A helical minibinder against phospholipid:diacylglycerol acyltransferase

A protein surface that mixes carboxylates with aromatic and aliphatic side chains poses a problem of balance. A partner gains by shielding nonpolar groups from water, but pays for every charged group it buries without a suitable neighbor. The site considered here, on a phospholipid:diacylglycerol acyltransferase from the Terrabacteria group, is such a surface, and its partner is a minibinder of 67 residues. All structures and outcomes described are computed predictions, and none has been tested by experiment.

The target sequence, which may be one domain of the enzyme, is: MNCLVCSEQKHFYDQVRVRKEVFIIEQKVPIEEEYDVYDSDAIQFIVYDGEKPVGAARYRIVKKRGKIERVCILKEYRKKGVGRLLMNSMENHIKLHADVNELILNSQCTALDFYRRLGYQEFGDLFLDANIEHKSMKKLI

The starting binder is: MSESEEEKLKKFLRLFEKHLKRLLKTMFEDLKEVKNPEDFEKFVKKVERKVERIVFLFKFIYEELFQ

Predicted complex (target, then binder):
Amino acid sequence: MNCLVCSEQKHFYDQVRVRKEVFIIEQKVPIEEEYDVYDSDAIQFIVYDGEKPVGAARYRIVKKRGKIERVCILKEYRKKGVGRLLMNSMENHIKLHADVNELILNSQCTALDFYRRLGYQEFGDLFLDANIEHKSMKKLI
Amino acid sequence: MSESEEEKLKKFLRLFEKHLKRLLKTMFEDLKEVKNPEDFEKFVKKVERKVERIVFLFKFIYEELFQ
């Protein structure tokens, strides 16, 4: 497994395709909501198993915080360490390249334990998005 | 053009407009920070990268809506 910051067109193409498989095809997110205006500014990440793209995410800086978004893993690759590799890679990149001391994200309630093990803490109220419960989470870095 | 095709075209153009408006906004904010020729060269390269990523994304979106 190899996690890269997207830096060339092949990486960006593979990144949006993994997001298509998970968010658009599996979760039925509208295309205009998935590929938003922040995609051109965000730092994009891609995970490869050999040459196969299997995981994707991005982060951007919002009000002096690193906002982690679009974390997704192909169904067959879930619970095999890909998520941890992806999050570790993003967190390290943020630490090296961004002048921020806090990370934030919105988690589906089914993924709360995953982020807790990475040191994230819940905050705010539960909210629904597409009838799935979500919770905001944060981590000091 | 069918209503479905017209709806797809309107969606594509509306989405593309949103991305271009965001680009102009960020260019305006970035240009305020330009103080010398080196800053301007960095600004131009940043805009070039964003334009390339926007064009790529909209080629992909077009294929998804019309393929």

The binder presents two helices. The first lies along the target's acidic stretch from E32 to D41. The second also meets that stretch and extends over target F12, Y13, V16, K20 and I31. Each trial makes one or more substitutions in the working design, meaning the best binder so far, and is judged against it.

The first trial is K50→L, in the second helix, where the lysine forms a salt bridge with target D41. The variant is predicted to bind less avidly than the working design and is set aside. Leucine rests against target S40 and D41, and binder K18 picks up a contact with target V37, but the ion pair is gone. In this background, placing hydrocarbon beside the carboxylate probably costs more than the added contact returns.

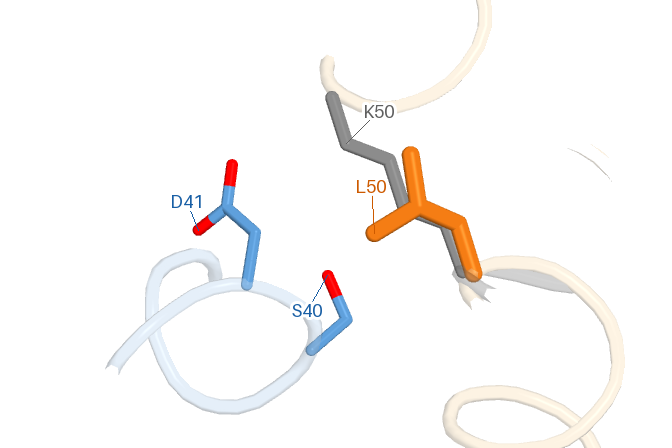
Binder K50→L beside target S40 and D41, with the old side chain in gray, the new one in orange and target residues in blue. The close-ups each come from a single predicted structure, whose polar contacts are dashed; only those that persist from model to model count as bonds in the text.

I61→L exchanges isomers at a second-helix position that lies against target I31 and Y35. Predicted affinity worsens, and isoleucine stays. Leucine touches the same two residues, so the contacts do not explain the loss, although the different branching may fit less closely.

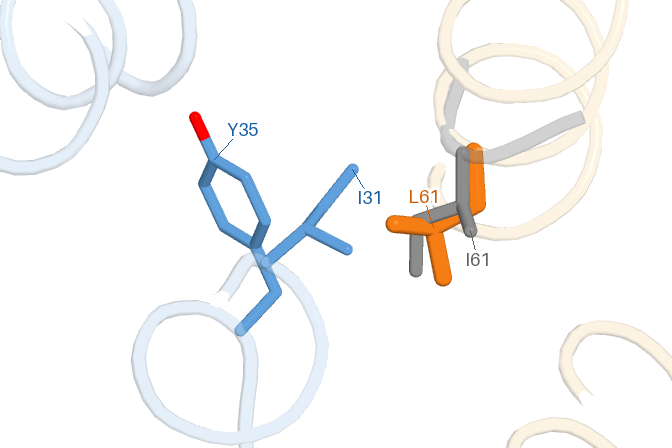
Binder I61→L with target I31 and Y35.

In the first helix, H19→D replaces a histidine that touches target D36 and V37 and hydrogen bonds to the backbone of target Y35 and D36. According to the model, the substitution likely diminishes binding by a large margin, and it is discarded. Aspartate keeps the V37 contact and finds a hydrogen bond to target S40, but the backbone bonds disappear and binder L15 and F60 shift partners. A plausible cause is repulsion, since a new negative charge now faces a segment rich in aspartates.

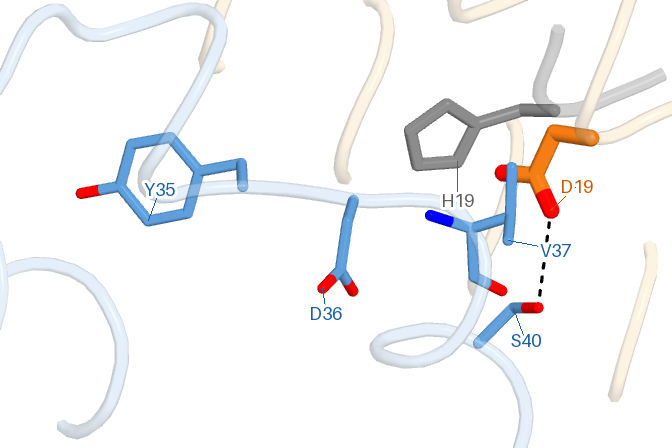
Binder H19→D with target Y35, D36, V37 and S40.

K11→N alters a first-helix lysine that lies against target E32 and pairs with its charge. The computed result suggests no real difference in affinity, and lysine is retained. Asparagine makes no lasting contact with the target. The salt bridge therefore seems to contribute little, as is common when water competes for both charges.

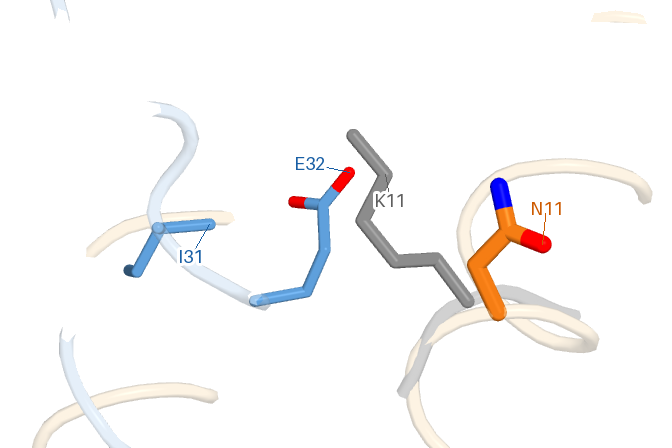
Binder K11→N near target I31 and E32.

R22→Y changes a first-helix arginine that lies across target V37 and Y38 and forms a salt bridge with target D41. Taken on its own, the substitution appears to favor binding in the model, and the variant becomes the working design. Tyrosine keeps both packing partners and offers D41 a hydrogen bond. Its rigid ring probably covers the nonpolar patch better than a flexible arginine, while the hydroxyl suits the nearby carboxylate.

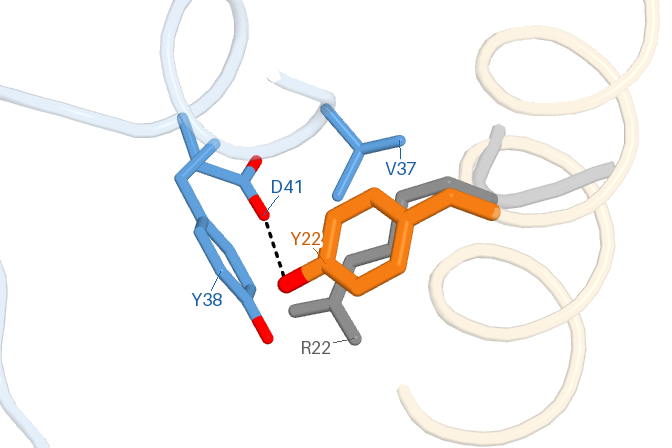
Binder R22→Y with target V37, Y38 and D41.

H19→G removes the side chain of the histidine, which now touches target D36 and V37 and bonds to the backbone of target Y35. The variant is predicted to be essentially no different from the working design in binding, and is not adopted. Glycine only grazes V37, while new contacts appear elsewhere, including a hydrogen bond from binder R53 to the backbone of target C6. Since the histidine seems dispensable, the earlier penalty for aspartate more likely reflects the added charge than the missing ring.

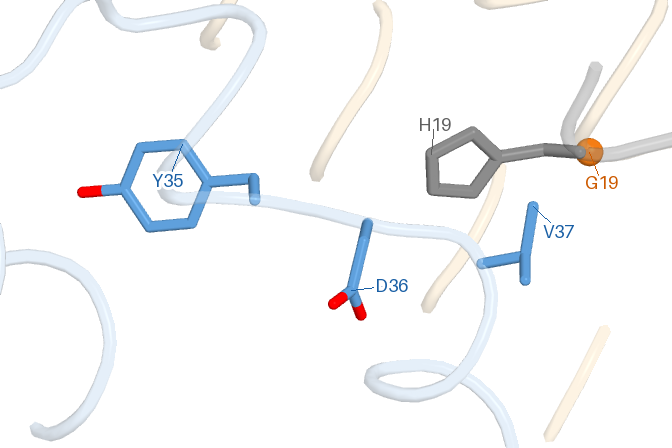
Binder H19→G with target Y35, D36 and V37.

Y22→V puts a small branched residue in place of the tyrosine that covers target V37 and Y38 and bonds to target D41. This variant is expected to bind far less avidly, so tyrosine remains. Valine reaches only V37, and binder K50 loses a contact with target S40. Nonpolar character alone is apparently insufficient here, and the side chain probably has to extend as far as target Y38.

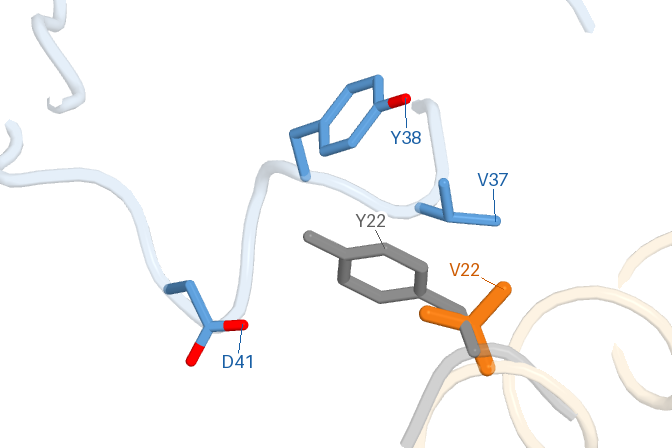
Binder Y22→V with target V37, Y38 and D41.

K18→Q/I54→A/L65→F involves both helices. Binder K18, in the first, touches target V37; in the second, binder I54 touches target S40 and binder L65 brushes target I31. Modelled affinity worsens, and none of the three is kept. Phenylalanine settles against I31, but glutamine and alanine scarcely reach their partners, binder I61 loses I31, and binder K50 loses S40. The larger ring may displace I61, or alanine may leave a gap, but the trial cannot separate these effects.

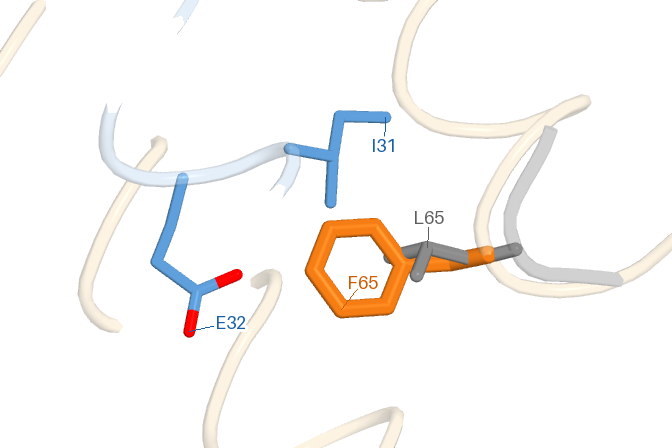
Binder L65→F with target I31 and E32.

F28→K replaces a first-helix phenylalanine that has no persistent contact with the target. By the model's account, it likely has no effect on binding, and the working design is unchanged. Lysine also finds no steady partner, consistent with a position outside the interface.

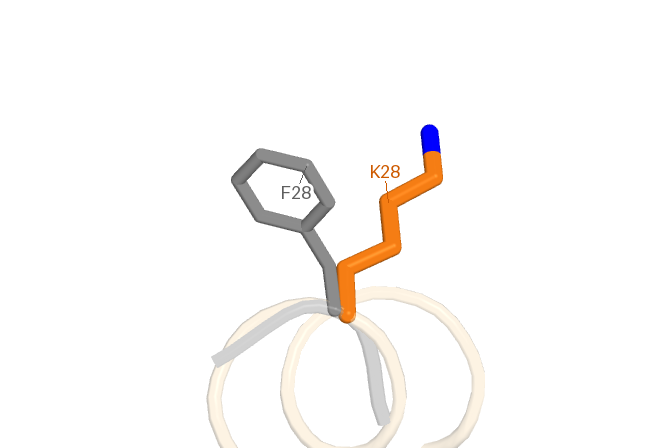
Binder F28→K, with no target residue close enough to be drawn.

L65→N makes a polar residue of the leucine that lightly touches target I31. The prediction reads as a probable loss in affinity, and leucine stays. Asparagine touches I31 just as lightly, but binder K11 parts from target E32 and binder F60 from target K20. The local contacts offer no explanation. Asparagine is a poorer helix former than leucine and may loosen the end of the second helix.

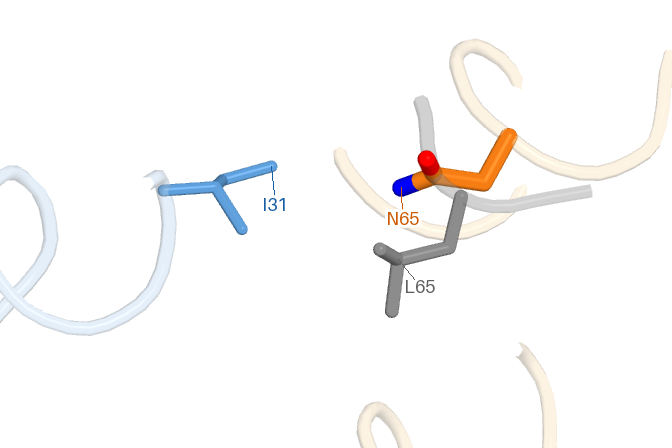
Binder L65→N with target I31.

E64→R reverses the charge of the neighboring glutamate, which touches target K20 and I31 and forms a salt bridge with the lysine. In isolation, the substitution appears neutral for predicted binding and is not carried forward. Arginine keeps I31 and gives up K20, while binder L57 gains a contact with target V16. Either this ion pair is worth little or the new packing offsets its loss.

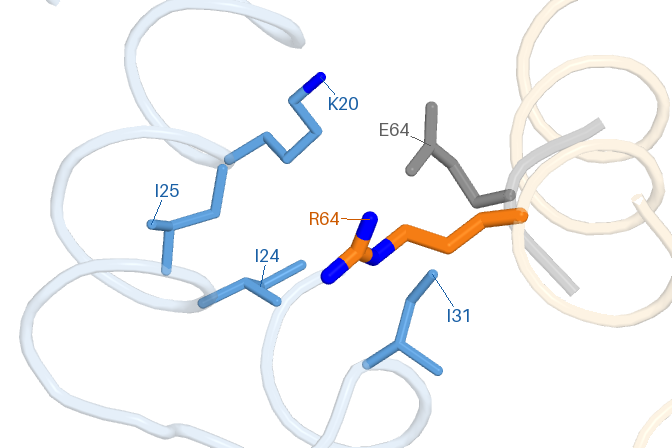
Binder E64→R with target K20, I24, I25 and I31.

E52→Y replaces a second-helix glutamate that hydrogen bonds to target Q9. The variant is computed to be much the same as the working design in binding, so glutamate remains. Tyrosine leans against Q9 instead, apparently trading a polar contact for packing of similar value.

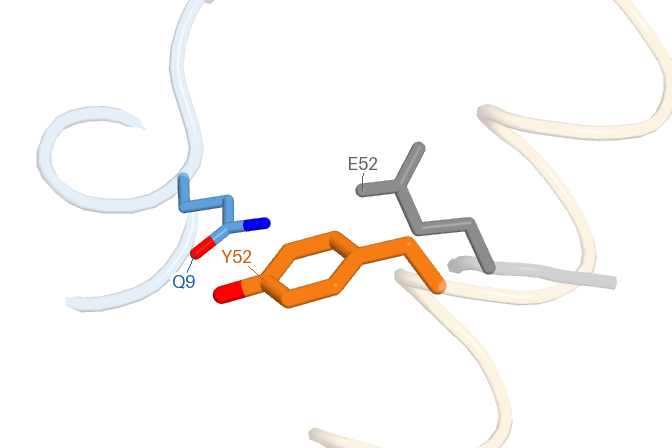
Binder E52→Y with target Q9.

F56→Y adds a hydroxyl to a second-helix ring that sits among target F12, Y13 and V16. The variant is predicted to bind about as well as the working design and is not adopted. Tyrosine keeps F12 and Y13 but touches target Q9 in place of V16, and binder R53 gains a bond to the backbone of target C6. The position seems to tolerate a polar group, perhaps because the glutamine is within reach.

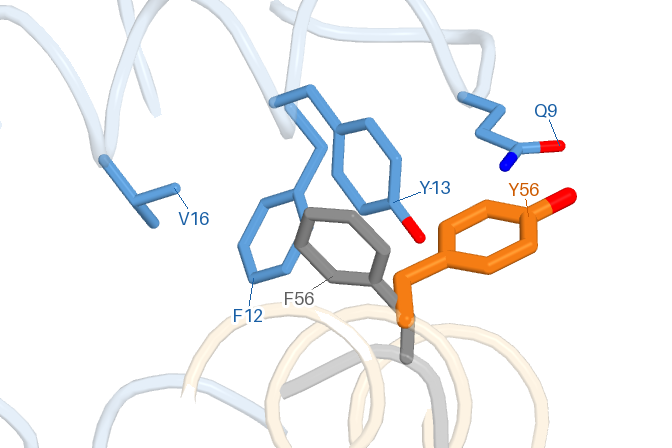
Binder F56→Y with target Q9, F12, Y13 and V16.

L15→M changes a first-helix leucine that rests on target E32. Predicted affinity improves, and methionine joins the working design. Its partner is still E32, so the contacts do not account for the gain. A longer, unbranched side chain with a polarizable sulfur may conform better to the glutamate's methylene groups.

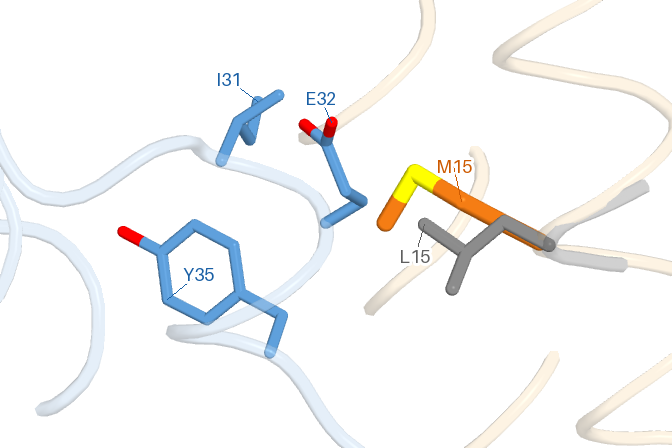
Binder L15→M with target I31, E32 and Y35.

Y22→W/K50→M/F56→T alters three interface positions together. In the current working design, binder Y22 lies on target V37 and Y38, binder K50 pairs with target D41, and binder F56 touches target Q9 and Y13. The model indicates that the combination likely enhances binding, and all three substitutions are carried forward. Tryptophan keeps V37 and Y38, while methionine lies against target S40 and D41 without a salt bridge. Threonine touches target Q9, F12 and Y13 and hydrogen bonds to Q9. Binder H19 loses its bond to the backbone of target Y35.

The broader ring and the new hydrogen bond are both plausible contributors, but no single substitution can be credited. Given the earlier result with leucine at binder position 50, methionine may either fit better there or carry a cost that the other two changes outweigh.

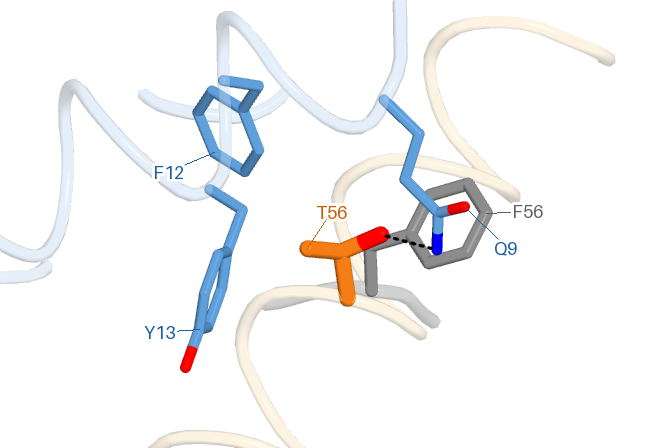
Binder F56→T with target Q9, F12 and Y13.

H19→F puts a nonpolar ring in place of the histidine, which still touches target D36 and V37. The prediction points to no real difference in affinity, and histidine is kept. Phenylalanine has the same partners, although binder R53 loses its bonds to the backbone of target C6 and S40. As with glycine, the result suggests that this position accepts uncharged residues of very different size.

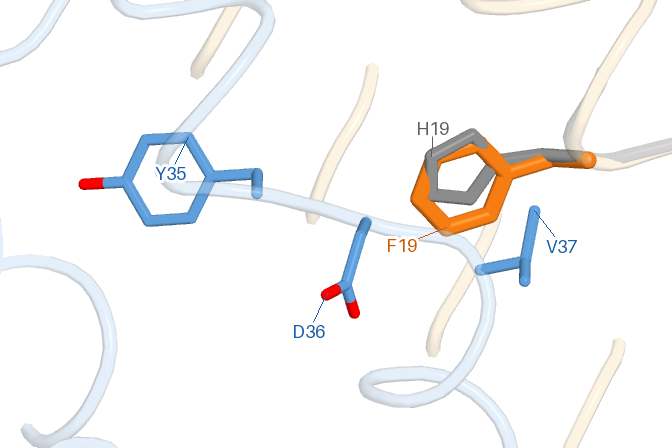
Binder H19→F with target D36 and V37.

R53→L replaces a second-helix arginine that lies against target F12 and S40 and hydrogen bonds to the backbone of target C6, S40 and A42. By itself, the substitution appears to disfavor binding in the model, and arginine stays. Leucine preserves the packing but makes none of the hydrogen bonds. Contacts also shift elsewhere: binder F60 gains target Y13 and R17, for example, while binder L57 loses target V16. The guanidinium group probably anchors the helix to backbone carbonyls, though the preceding trial suggests that not every one of its bonds is needed.

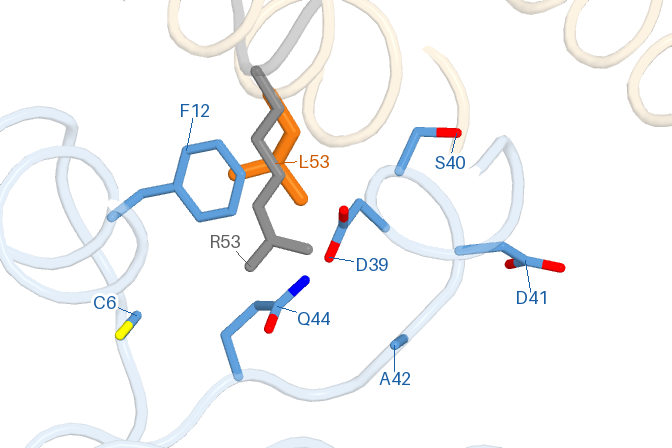
Binder R53→L with target C6, F12, D39, S40, D41, A42 and Q44.

The best design overall carries L15→M/R22→W/K50→M/F56→T relative to the start. It is predicted to bind far better than the starting binder, and its interface is modelled with confidence.

Its sequence is: MSESEEEKLKKFLRMFEKHLKWLLKTMFEDLKEVKNPEDFEKFVKKVERMVERIVTLFKFIYEELFQ

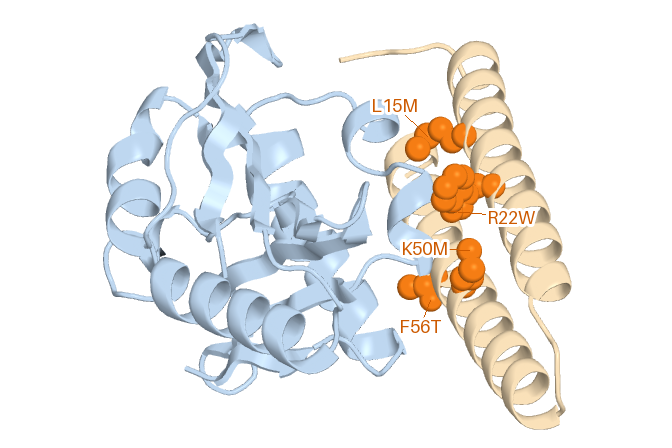
The whole final complex, with the target in pale blue, the binder in pale orange and the side chains that differ from the start as orange spheres.

On the binder's first helix, the predictions favor a large aromatic residue at position 22, spanning target V37 and Y38, and methionine over leucine at position 15, against target E32. On the second helix they favor arginine at 53, bonded to the target backbone, and isoleucine over leucine at 61, against target I31 and Y35. Binder L57 and F60 complete the nonpolar face over target V16 and Y35, although neither is varied. Binder M50 and T56 are supported only in combination with W22, in a design where binder K46 and R49 supply salt bridges to target D41.

The ion pairs made by binder K11 and E64 appear dispensable one at a time, and binder positions 28 and 52 tolerate the substitutions tried. The predictions argue against an aspartate at binder position 19, a short side chain such as valine at 22, leucine as a lone change at 50 or 53, and asparagine at 65. Overall, they favor a binder that covers the target's nonpolar patches closely, donates hydrogen bonds to its backbone around A42, and keeps negative charge away from its acidic stretch.